Biochemist: The target is the bacterial UPF0235 protein COU90_02235: MKVTVRVKPNAKHPGVVEHDDKSLDVSVHASPHEGEANKELIELLADYFEVSKSSIEIVGGHASRRKVVEISLWQKR

The starting binder is a nanobody: QVQLVESGGGLVQPGGSLRLSCAASGFNFSRAYMTWVRQAPGKGPEWIAVIHGGFIVTRTDSTKGRFTISRDNAKNTLYLQMTSLKPEDTALYYCAKLRVRGSQLELQYRGPGTQVTVSS

The predicted pose of the binder on its target:
């Protein structure tokens, strides 16, 4: 599934908050440097969705605070 | 000890509506993957929809647009709103808590279910 994420860098309290429009605000401790914030974003989303980090891919907005993230999940047969 | 208890089933005429409820306890409900599954006689189980937080993770095509999964974390309750009911919707409906293993969703705990019968 794909979700829209708004990244808030330099946060004292990292975390994930869901909005009414089914988008996520993700507060990261890291500075807004792309590599650092993106790494922490994947870690927080992996925890939130209870998946491995390899199941999470930023598919749009890599250099933007507004990103599209794909989470890979499927039913076990 | 995980408990899941469904209610709201019954006999309803075609075109009718029902709202199923599932009272949950014994786990962190707000963080759980939850689903409604139906089982009709002679058929395999069908996962109707999966929800996590406010995200509907999956939905089956057969009930898309007619059935809506939702939850109330303050009440630890999962819901299935059913509309435009058809005789083929007749089944035992149960809620389930899932677990994630290797990006696969697996049934971990289920309730005893509530019967929905759609007949004129």
């Amino acid at each position: 599934m794909k979700v829209t994420v708004r990244v808030k860098p330099n946060a004292k309290h990292p975390g994930v908050v869901e909005h009414d429009d089914k988008s996520l605000d993700v507060s990261v401790h890291a500075s807004p440097h792309e590599g650092e914030a993106n790494k922490e974003l994947i870690e927080l989303l992996a925890d939130y969705f209870e998946v491995s980090k390899s199941s999470i891919e930023i598919v749009g907005g890599h250099a933007s605070r507004r990103k599209v993230v794909e989470i890979s999940l499927w039913q076990k047969r | 000890q995980v408990q899941l208890v469904e209610s709201g089933g019954g006999l309803v005429q075609p075109g009718g509506s029902l709202r199923l409820s599932c009272a949950a306890s014994g786990f962190n409900f707000s963080r759980a993957y939850m689903t409604w599954v139906r089982q009709a006689p002679g058929k395999g189980p069908e996962w109707i929809a999966v929800i996590h937080g406010g995200f509907i993770v999956t939905r089956t095509d057969s009930t898309k647009g007619r059935f809506t999964i939702s939850r109330d974390n303050a009440k630890n309750t999962l819901y299935l709103q059913m509309t435009s009911l058809k005789p083929e919707d007749t089944a035992l409906y149960y809620c389930a808590k899932l677990r994630v293993r290797g990006s696969q969703l697996e049934l971990q705990y289920r309730g005893p279910g509530t019967q929905v019968t759609v007949s004129s």

Where does it sit?

Structural biologist: Against the target's strand residues M1, V3, E18 and K22, helical Y48 and F49, and the tail from L73 to K76. These structures and all effects on binding are computed, not measured.

Biochemist: Numbering each chain sequentially, F55 in the binder's CDR2 touches target V3, E18, K22, L24 and F49. Does F55L disrupt association?

Structural biologist: No, predicted association improves, making this the baseline. Leucine keeps target V3, K22 and F49, and may fit this largely hydrophobic patch better than a rigid ring.

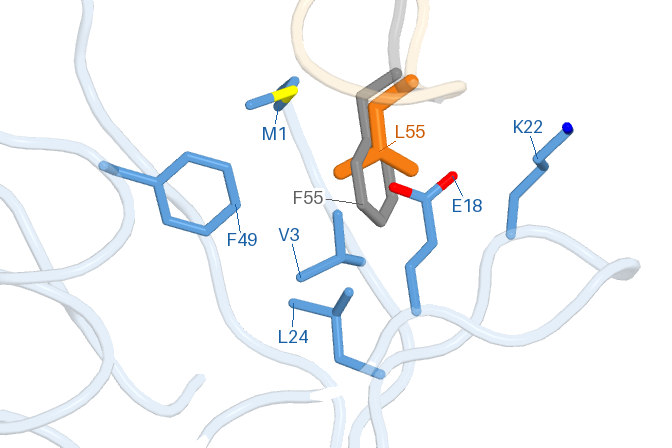
F55L, with the old side chain gray, the new one orange, and target residues including V3, K22 and F49 blue. Here and below, any dashes link polar atoms that lie close in one sampled model; the discussion ignores those that don't recur across predictions.

Biochemist: Could L55Y, at that same patch, weaken the interaction?

Structural biologist: Yes, it likely weakens it greatly. No reliable pose emerges; perhaps the ring and its hydroxyl are hard to bury there.

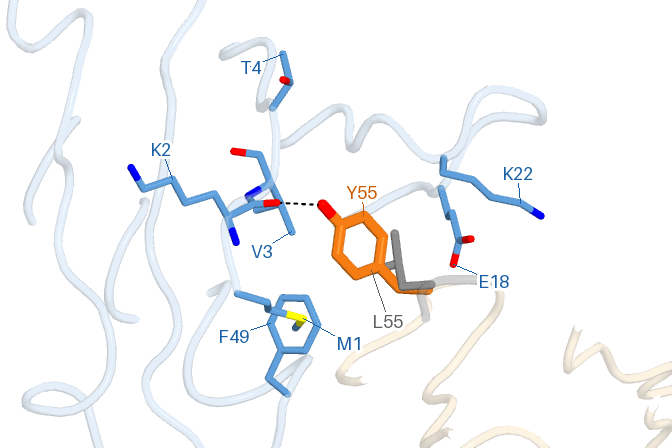
L55Y near target V3, E18, K22 and F49.

Biochemist: In CDR3, S103 hydrogen-bonds to target S55 and pairs backbones with target W74. Any benefit from S103V?

Structural biologist: None; it's a predicted liability. The backbone bond survives, but valine has no hydroxyl for target S55, which probably explains the cost.

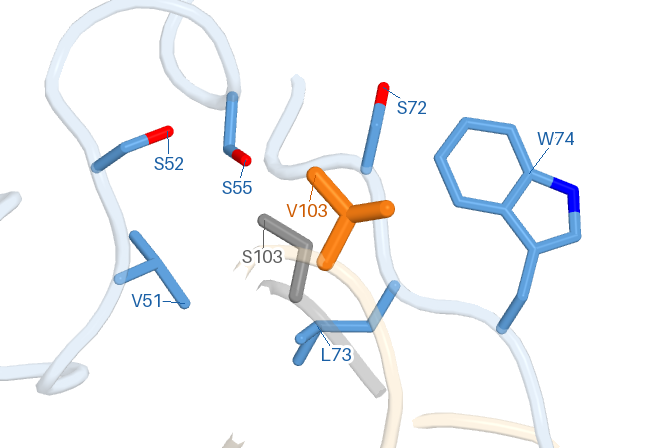
S103V near target S55 and W74.

Biochemist: The backbone of CDR2's G54 hydrogen-bonds to target E18. Is G54W worth synthesizing for tighter binding?

Structural biologist: Probably not; modelled binding looks unchanged, so glycine stays. Tryptophan keeps that bond and lies against target E18, H19 and D20, a polar surface that may offer it little reward.

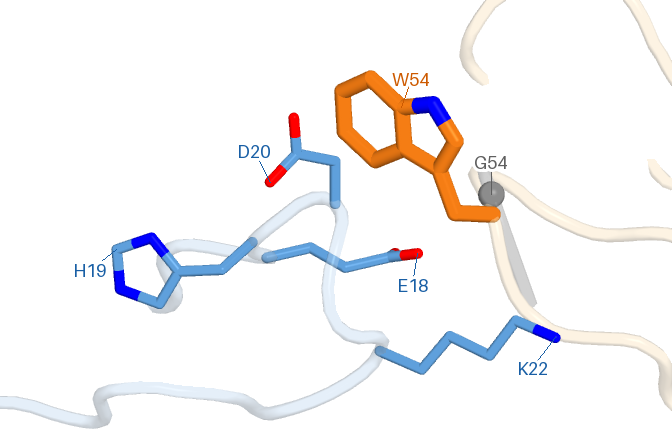
G54W beside target E18, H19 and D20.

Biochemist: Binder L55 rests on target V3, K22 and F49. Does L55N improve affinity?

Structural biologist: No, predicted affinity drops sharply, and the pose becomes uncertain. Asparagine is roughly leucine's size but polar, suggesting that this patch needs hydrophobicity.

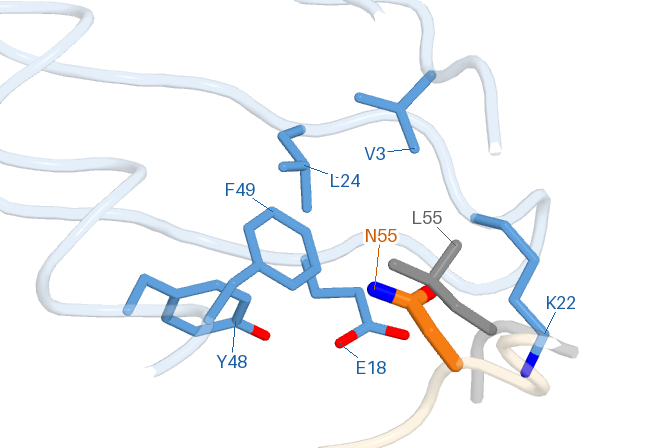
L55N near target V3, K22 and F49.

Biochemist: CDR1's R31 grazes target D47, while binder S103 bonds to target S55 and W74. If I introduce R31K+S103G, does binding go down?

Structural biologist: Yes, it is expected to drop. Lysine finds no lasting partner, and glycine keeps only the backbone bond to target W74. Either substitution could be responsible.

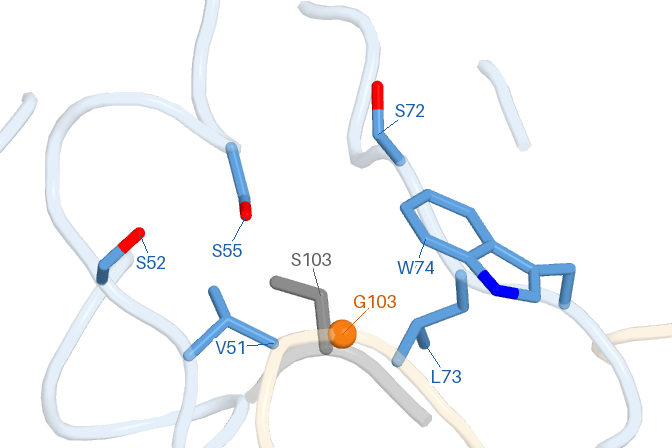
S103G near target S55 and W74.

Biochemist: Next to that serine, binder Q104 lies against target W74 and K76. Does S103Y+Q104W disrupt association?

Structural biologist: No, computed association is about the same, and neither is kept. Tyrosine trades the bond to target S55 for packing against target S55 and S72, while tryptophan adds target Q75. The extra packing may offset the lost bond.

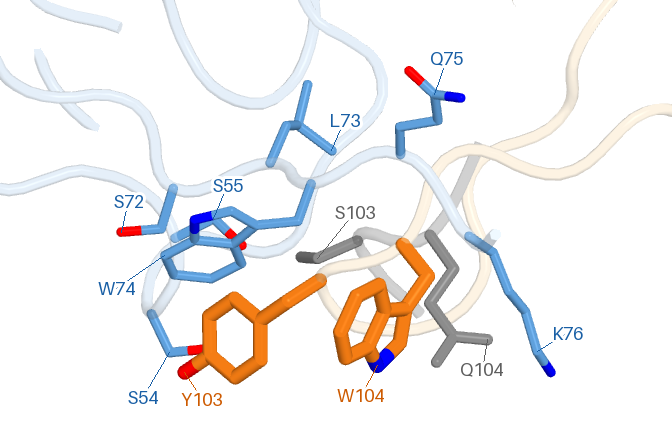
S103Y+Q104W with target S55, S72, W74, Q75 and K76.

Biochemist: CDR2's H52 leans on target Y48 and F49. Could H52K weaken the interaction?

Structural biologist: Unlikely; it is predicted to strengthen it, and joins the baseline. Lysine keeps both contacts and adds a hydrogen bond to target Y48's backbone, a plausible source of the gain.

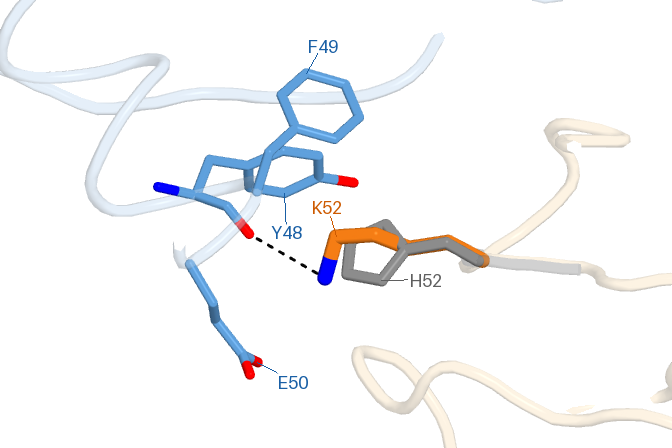
H52K beside target Y48, F49 and E50.

Biochemist: Binder S103 still bonds to target S55 and W74. Any benefit from S103L?

Structural biologist: None; modelled binding suffers. Like valine, leucine retains target W74 but loses target S55, apparently with nothing to compensate.

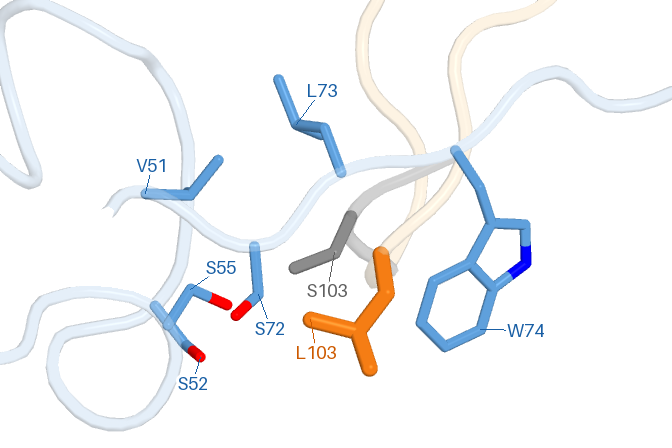
S103L near target S55 and W74.

Biochemist: Back to binder L55, on target V3, K22 and F49. Is the L55W mutant worth making?

Structural biologist: No, it is predicted to bind worse. Tryptophan spreads across the target's strands and hydrogen-bonds to the backbone of K22, but leaves target F49. Reaching that ring may matter more than covering extra surface.

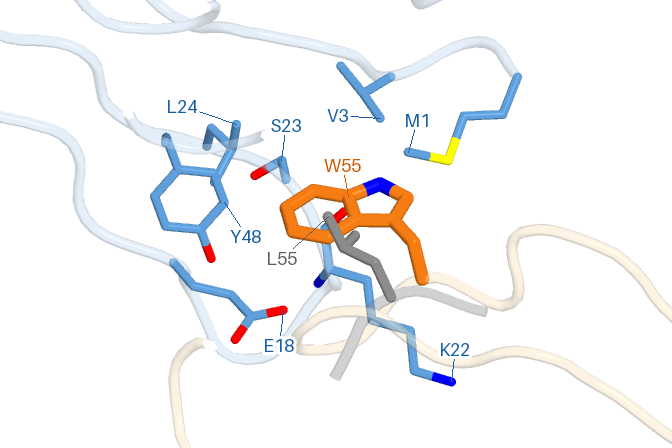
L55W among target M1, V3, E18, K22, S23 and L24.

Biochemist: CDR1's Y33 touches target F49 and L73, bonding to F49's backbone, and CDR3's G102 brushes target W74. Does Y33R+G102T improve affinity?

Structural biologist: No, predicted affinity falls steeply, with no dependable pose. Losing tyrosine's packing or glycine's flexibility could explain it, but their effects can't be separated.

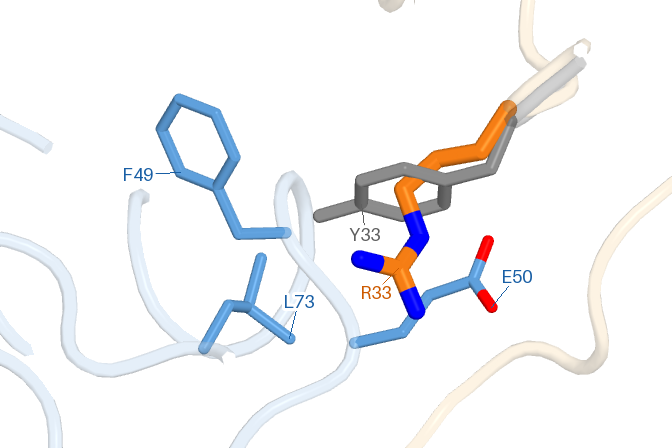
Y33R laid onto the earlier design's pose, near target F49, E50 and L73.

Biochemist: Binder G54 has just its backbone bond to target E18. With G54H, does binding go down?

Structural biologist: No, it holds steady in the prediction, and glycine stays. Histidine adds contact with target E18 and K22. As with tryptophan, the bond persists and the side chain seems incidental.

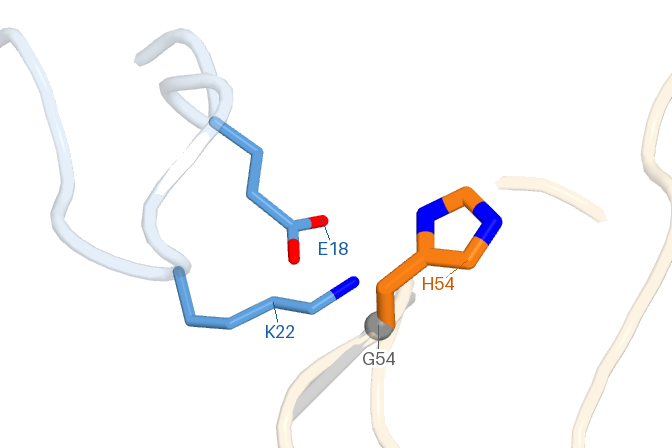
G54H beside target E18 and K22.

Biochemist: Binder K52 touches target Y48 and F49, bonding to the former, and binder Q104 touches target W74 and K76. Does K52F+Q104Y disrupt association?

Structural biologist: No, computed association is promoted, and both enter the baseline. Each ring keeps its predecessor's partners. Lysine's bond disappears, but binder R31 now bonds to target Y48's backbone. Aromatic packing may help at either position, though neither substitution can take sole credit.

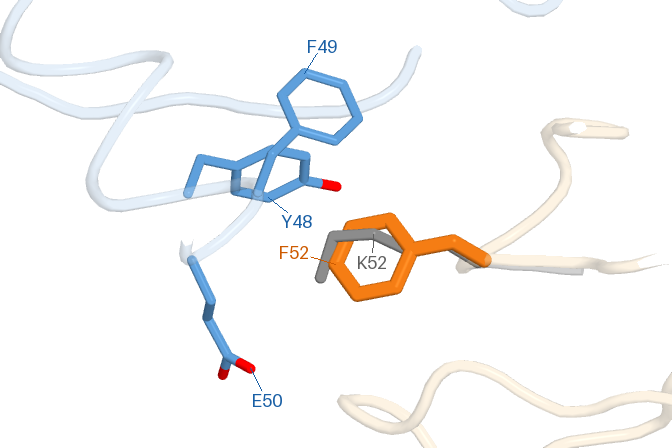
K52F beside target Y48, F49 and E50.

Biochemist: CDR3's L105 nestles against target L73 and pairs backbones with target W74 and K76. Could L105V weaken the interaction?

Structural biologist: Yes, severe weakening is predicted. Valine only skims target W74, and binder E106 loses its salt bridge to target K76. Leucine's longer reach probably holds the loop in register with the tail.

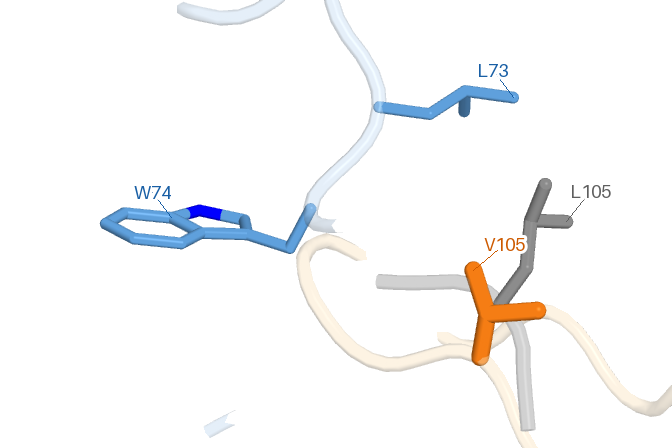
L105V near target L73 and W74.

Biochemist: In CDR1, N28 has no stable contact, while R31 engages target Y48 and forms a salt bridge with target E50. Any benefit from N28T+R31N?

Structural biologist: None; it's a large predicted liability, leaving no trustworthy pose. Short, neutral asparagine presumably can't replace arginine's contacts, although N28T may contribute.

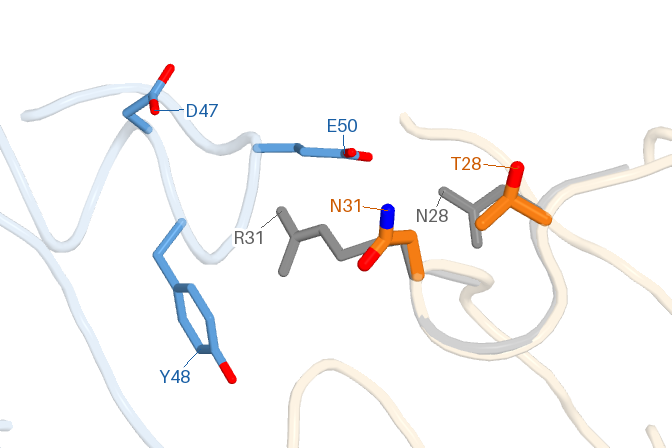
N28T+R31N laid onto the earlier design's pose, near target D47, Y48 and E50.

Biochemist: In CDR2, V57 touches target M1 and L73, while T58 has no regular partner. Is V57A+T58Y worth synthesizing?

Structural biologist: Probably not; expected binding is similar, so the baseline stands. Alanine keeps only target M1, and tyrosine reaches target Q75, possibly an even trade.

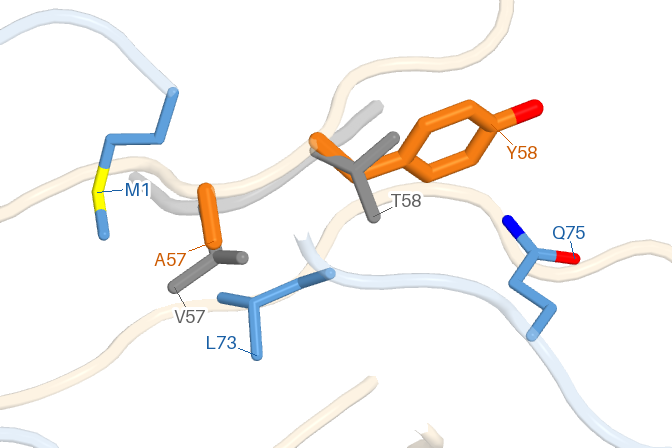
V57A+T58Y with target M1, L73 and Q75.

Biochemist: Binder L105 still meets target L73, W74 and K76. Does L105Q improve affinity?

Structural biologist: No, modelled affinity drops heavily. Glutamine touches target W74 and bonds to target Q75's backbone, but the original backbone pairing is lost, including binder S103's. As with valine, losing hydrophobic contact with target L73 seems to unseat the loop.

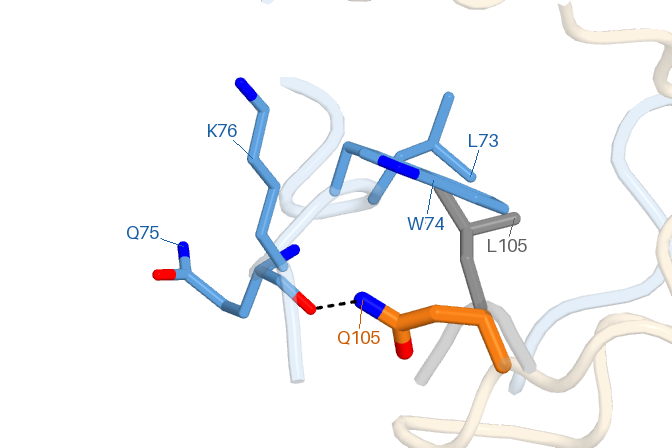
L105Q near target L73, W74, Q75 and K76.

Biochemist: Which design ranks highest overall?

Structural biologist: The one carrying H52F+F55L+Q104Y relative to the start. It is predicted to bind far better, with a confidently modelled interface: QVQLVESGGGLVQPGGSLRLSCAASGFNFSRAYMTWVRQAPGKGPEWIAVIFGGLIVTRTDSTKGRFTISRDNAKNTLYLQMTSLKPEDTALYYCAKLRVRGSYLELQYRGPGTQVTVSS

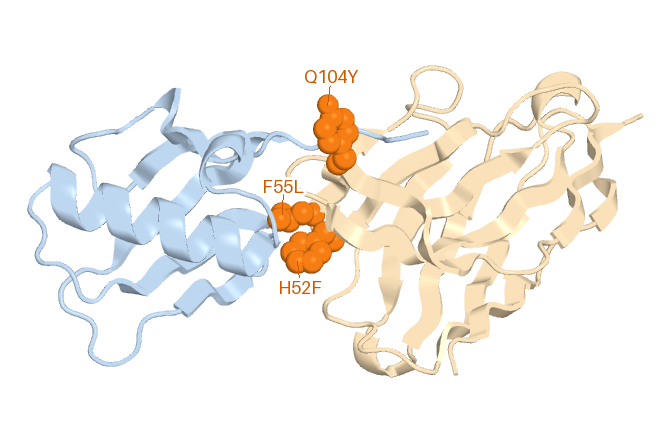
The final complex, with the target pale blue, the binder pale orange and side chains that differ from the start as orange spheres.

Biochemist: So what does this target want from a binder?

Structural biologist: The predictions favor two leucines: binder L55 on target V3 and F49, and binder L105 on target L73, where CDR3 pairs with the tail's backbone. Around target Y48, F49 and E50, they favor keeping binder R31 and Y33, though each is replaced only in double mutants. Aromatics at binder 52 and 104 are favored as a pair. Binder S103 supplies a hydroxyl for target S55, and binder E106 a negative charge for target K76.

They disfavor polar or aromatic side chains at binder 55, shorter or polar ones at 105, and aliphatic ones at 103. Added bulk at binder 54 makes more contact but brings no predicted gain.